The starting design is an antibody Fv set against a largely helical face of a barstar (barnase inhibitor) domain-containing protein from Eubacteriales. All structures and binding effects here are computed, and none was measured.

Target sequence: MKIGREELEDLKEGLEKLTHFIRVMEGVKLPDFYRYFDAMKNNINIFFYAGCEDIEDFFPILERDWKASHTMFIGVQNYDLRREHPDIDPTVCLYFARLLADVGKYFERGNVEFAKEY

Starting design: VH: QVQLVQSGAEVKKPGASVKVSCKAFGYTFKFYSIHWVRQAPGQGLEWVGWISNYDGDTRYAQKFQGRVTMTRDTSISTAYMELSRLRSDDTAVYYCARGEDIPGIIWLDYWGQGTMVTVSS VL: DIQMTQSPSSVSASVGDRVTIACQASQSSRSSLNWYQQRPGKAPQLLIYKASTLQSGVPSRFSGSGSGTDFTLTINSLQPEDFATYYCQQSYGNTLTFGGGTKLEIK

HC and LC mark the binder's heavy and light chains, each numbered sequentially rather than by an antibody scheme. In the third HC loop, Ile102 lies against target Phe21, Val24 and Tyr95. HC Pro103 also meets Tyr95, HC Ile105 covers target Met25 and Val92, and HC Glu100 hydrogen-bonds to target His20.

HC Phe31 and Tyr32 gather around that same histidine, while HC Lys30 pairs with target Glu16 and HC Tyr54 hydrogen-bonds to target Glu13. LC Arg30 rests on target Asp89 and Pro90.

Round 1 changes HC Phe31 to Val and HC Ile105 to Tyr, and this variant is predicted to bind far better. The smaller valine keeps the contacts with target Glu16 and His20 and adds a backbone hydrogen bond to Lys17. HC Tyr105 holds target Met25 but gives up Val92.

Elsewhere, HC Tyr54 moves its hydrogen bond to target Asp102 and HC Asp55 gains a salt bridge with target Arg98. HC Glu100 shifts its packing from target Val24 to His20, and LC Arg30 leaves target Pro90. The binder seems to settle into a better polar fit, though neither replacement can be credited alone. Both enter the baseline, the best design so far.

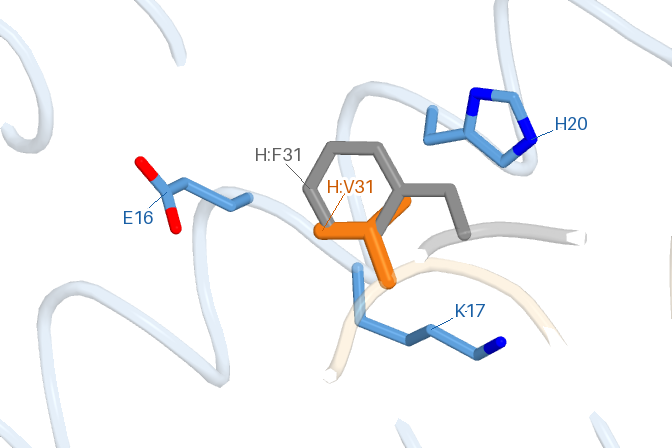
HC Phe31 to Val beside target Glu16, Lys17 and His20, with the old side chain gray, the new one orange and target residues blue. Here and below, any dashes link polar atoms that lie close in one sampled model; the text follows the consensus of the predictions, so the two can differ.

Round 2 changes HC Tyr32 to Gln and HC Pro103 to Tyr. I read the prediction as a large loss for binding. In the baseline, the tyrosine leans on target His20 and the proline on target Asp89 and Val92. The variant cannot be placed reliably, so its contacts are unknown, but losing an aromatic neighbor of the histidine or the proline's loop restraint could be costly.

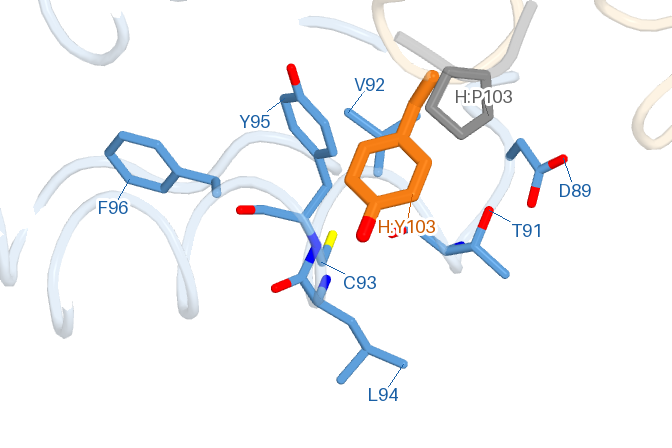
HC Pro103 to Tyr, overlaid on the earlier pose near target Asp89, Val92 and Tyr95.

Round 3 brings HC Glu100 to Thr and HC Ile102 to Tyr. Per the model, binding moves sharply downward from the baseline, and no dependable pose emerges. Threonine may be too short to keep the hydrogen bond to target His20. Tyrosine may fit poorly where isoleucine nestles among target Phe21, Val24, Val92 and Tyr95.

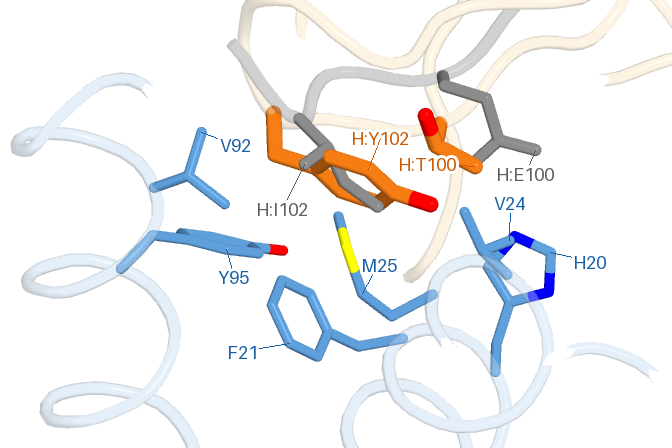
HC Ile102 to Tyr and Glu100 to Thr, with target His20, Phe21, Val24 and Tyr95.

Round 4 pairs HC Asp55 to Ile with HC Asp101 to Val. Relative to the baseline, this greatly weakens the predicted association. HC Asp55 normally pairs with target Arg98, while HC Asp101 pairs with target Lys17 and hydrogen-bonds to Tyr95. The new arrangement is uncertain, but hydrocarbon side chains can make none of these bonds, which probably explains the decline.

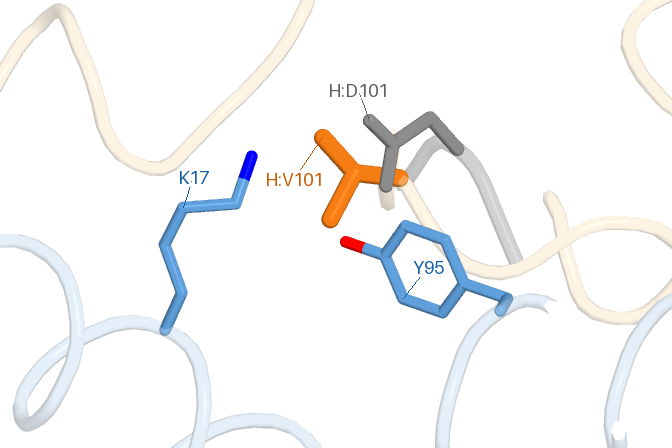
HC Asp101 to Val beside target Lys17 and Tyr95.

Round 5 returns HC Val31 to Phe and changes HC Asp55 to Asn. The variant is expected to bind far worse, and its position on the target is unresolved. Asparagine has aspartate's shape but lacks the charge that attracts target Arg98, and phenylalanine may disturb the backbone bond to target Lys17. The starting design accommodates HC Phe31, which casts some suspicion on the lost charge without isolating it.

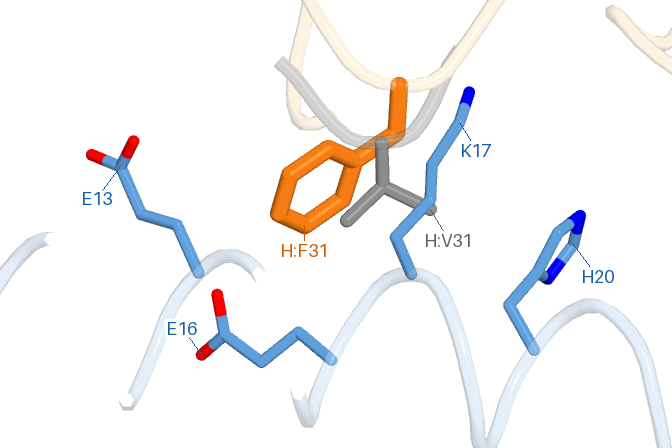
HC Val31 to Phe among target Glu13, Glu16, Lys17 and His20.

Round 6 takes HC Lys30 to Val and HC Asp101 to Leu. As I see it, this is a heavy loss for predicted binding. In the baseline, these residues form salt bridges with target Glu13 and Lys17, respectively. No trustworthy pose results, plausibly because a charged stretch of helix loses its complementary partners.

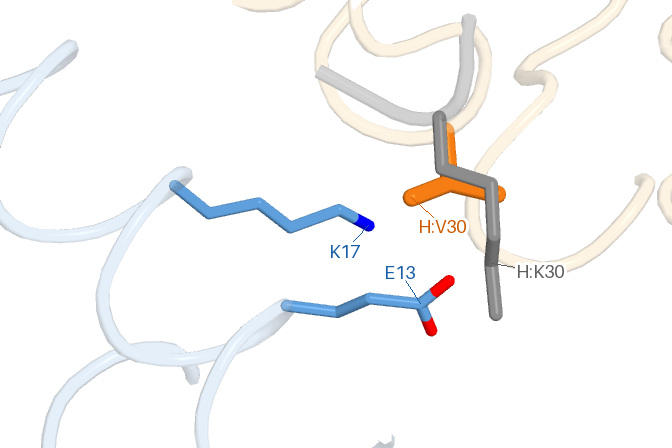
HC Lys30 to Val near target Glu13 and Lys17.

Round 7 tries HC Ile102 to Leu and HC Pro103 to His. Modelled binding falls far below the baseline, with no clear placement. Leucine is just as oily as isoleucine but branches differently, which may matter against target Phe21 and Val24. Histidine puts a polar ring where proline meets target Val92, so even the conservative replacement cannot be judged separately.

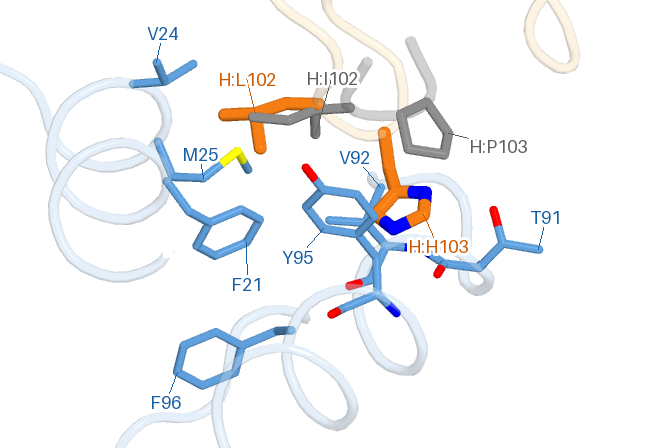
HC Ile102 to Leu and Pro103 to His, overlaid on the earlier pose by target Phe21, Val24, Val92 and Tyr95.

Round 8 changes HC Glu100 to Tyr and HC Pro103 to Phe. Against the baseline, the computed association is much weaker. The new contacts cannot be read with confidence. Large rings may crowd the places where glutamate bonds to target His20 and compact proline fits against target Asp89 and Val92.

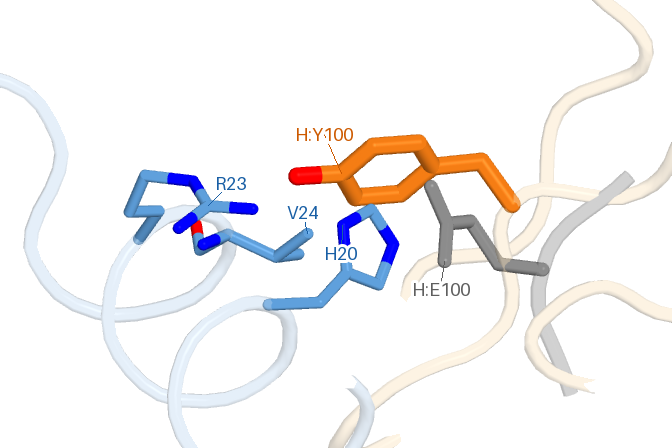
HC Glu100 to Tyr, overlaid on the earlier pose near target His20, Arg23 and Val24.

Round 9 combines HC Val31 to Lys with HC Glu100 to Pro, giving a variant predicted to bind far worse. Both original residues touch target His20, and the variant finds no convincing pose. Lysine may be unwelcome near target Lys17, while proline cannot supply glutamate's side-chain hydrogen bond and may bend the loop.

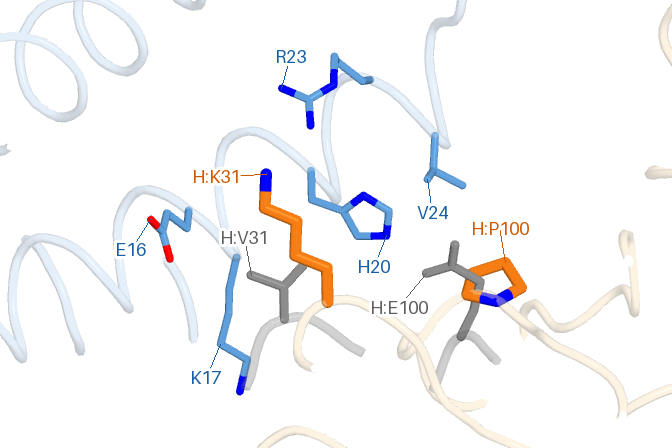
HC Val31 to Lys and Glu100 to Pro, with target Glu16, Lys17, His20 and Arg23.

Round 10 changes HC Thr28 to Gly and LC Gln55 to Glu. I take the prediction as a gain for binding. The threonine only grazes target Glu16, the glycine makes no lasting contact, and LC position 55 has none before or after. LC Arg30 regains target Pro90, but the contacts do not really explain the improvement. Both replacements join the baseline.

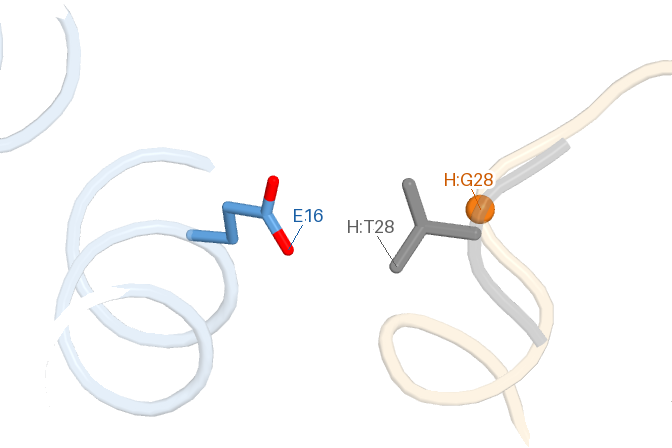
HC Thr28 to Gly near target Glu16.

Round 11 takes HC Val31 to Tyr and HC Glu100 to Asp. In the model, binding moves downward from the baseline. The tyrosine keeps the backbone bond to target Lys17 but leaves Glu16 and His20 to lie against Glu13, Gly14, Lys17 and Leu99. The aspartate still bonds to target His20 and adds a salt bridge with Lys17.

Meanwhile, HC Tyr32 slides from target His20 to Lys17, and HC Lys30 trades target Glu13 for Asp10 and comes near the like charge of target Lys105. The first HC loop appears displaced, at a cost the new contacts do not repay.

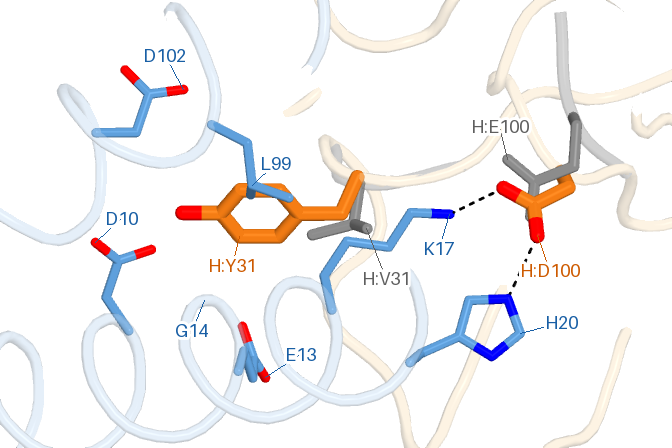
HC Val31 to Tyr and Glu100 to Asp, with the old binder overlaid on the new pose near target Glu13, Lys17, His20 and Leu99.

Round 12 pairs HC Lys30 to Arg with LC Arg30 to Gly. Relative to the baseline, the predicted association weakens greatly. The new HC arginine keeps the salt bridge to target Glu13 and adds one to Asp10. The LC glycine, however, abandons the target loop from Asp87 to Pro90, including a hydrogen bond to the Ile88 backbone. HC Pro103 also loses target Asp89 and Val92, so releasing this edge of the interface is the likelier cause.

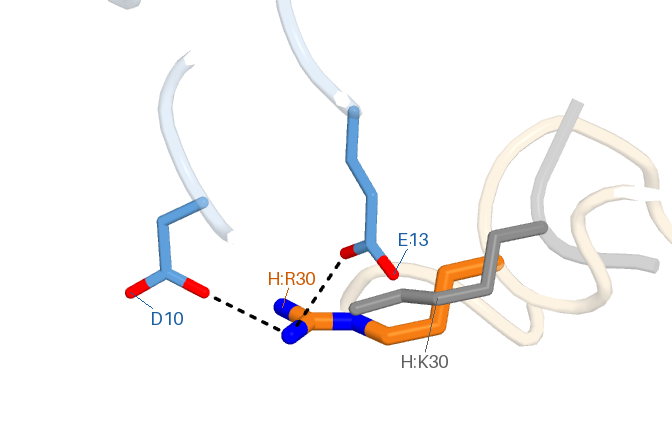
HC Lys30 to Arg beside target Asp10 and Glu13.

Round 13 changes HC Ile102 to Phe and HC Trp107 to Tyr, and the variant is computed to bind worse. Phenylalanine retains target Phe21, Val24 and Tyr95 but misses Val92, while tyrosine loses the tryptophan's contact with target Val24. Either gap could loosen the fit on this hydrophobic patch.

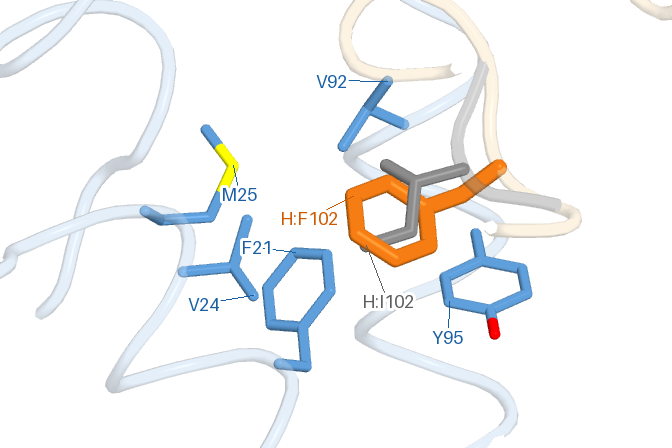
HC Ile102 to Phe among target Phe21, Val24, Val92 and Tyr95.

Round 14 tries HC Asp55 to Val and HC Pro103 to Leu. To my eye, the prediction is a large loss for binding. No reliable pose is available, but valine cannot form the salt bridge to target Arg98. Leucine may also relax the loop shape that holds proline against target Asp89 and Val92.

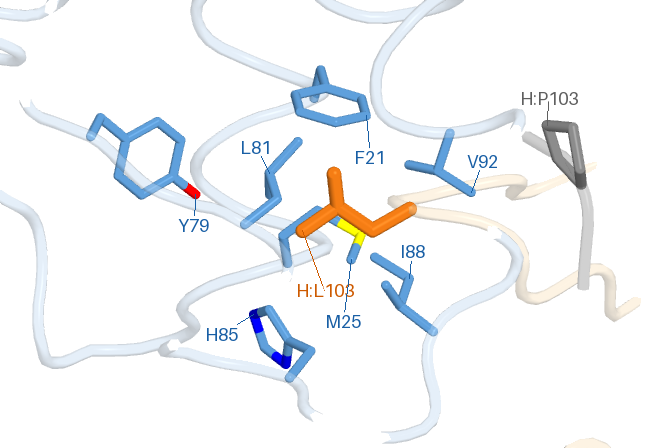
HC Pro103 to Leu, overlaid on the earlier pose near target Phe21, Met25, Ile88 and Val92.

Round 15 changes HC Asn53 to Pro and LC Asn94 to Asp. Per the model, binding moves upward from the baseline. Neither position touches the target consistently, before or after. HC Asp101 even loses its salt bridge to target Lys17, and LC Arg30 its packing against target Ile88 and Pro90, so the contacts leave the gain unexplained. Proline might steady the loop carrying HC Tyr54 and Asp55, but that is conjecture. Both replacements are kept.

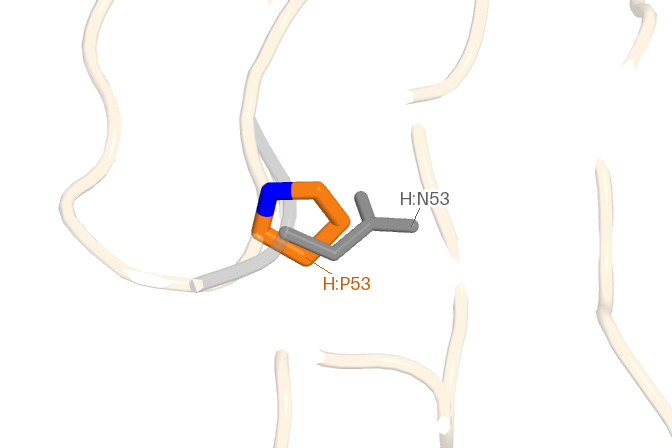
HC Asn53 to Pro, with no target residue close enough to draw.

The best design overall comes from round 15 and is predicted to bind far better than the start, with a confidently modelled interface. It carries HC Thr28 to Gly, Phe31 to Val, Asn53 to Pro and Ile105 to Tyr, along with LC Gln55 to Glu and Asn94 to Asp.

Final design: VH: QVQLVQSGAEVKKPGASVKVSCKAFGYGFKVYSIHWVRQAPGQGLEWVGWISPYDGDTRYAQKFQGRVTMTRDTSISTAYMELSRLRSDDTAVYYCARGEDIPGYIWLDYWGQGTMVTVSS VL: DIQMTQSPSSVSASVGDRVTIACQASQSSRSSLNWYQQRPGKAPQLLIYKASTLESGVPSRFSGSGSGTDFTLTINSLQPEDFATYYCQQSYGDTLTFGGGTKLEIK

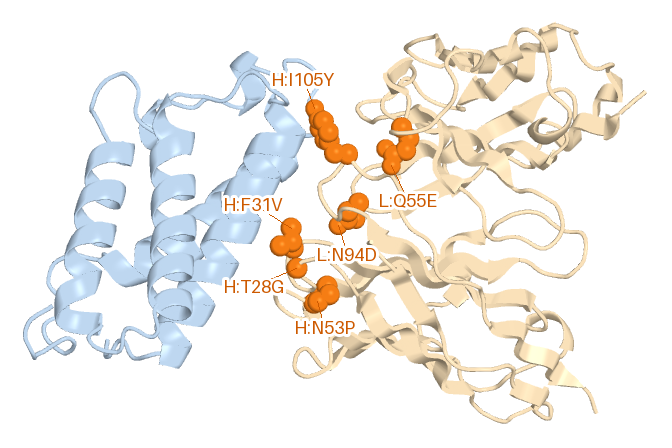
The final complex, with the target pale blue, the binder pale orange and side chains that differ from the start as orange spheres.

Against this target, the predictions favor a closely fitted hydrophobic center with polar partners around it. Because the replacements come in pairs, each single-position preference is an inference. At the center, branched HC Ile102 and compact Pro103 cover the patch formed by target Phe21, Val24, Val92 and Tyr95, while HC Tyr105 reaches target Val24, Met25 and Ile88. Target His20 appears best served by small HC Val31, aromatic Tyr32 and hydrogen-bonding Glu100.

Around the rim, the favored design has positive HC Lys30 facing target Glu13 and negative HC Asp55 facing target Arg98. HC Tyr54 and Asp101 hydrogen-bond to target Asp102 and Tyr95, respectively, and the long side chains of LC Arg30 and Lys50 reach the target backbone at Ile88 and Val24.

The predictions disfavor bulkier residues at HC positions 31, 102 and 103, replacing HC Glu100, making the charged contacts hydrophobic, and stripping the side chain from LC Arg30. Once these contacts are in place, the further predicted gains come from positions with little or no direct contact with the target.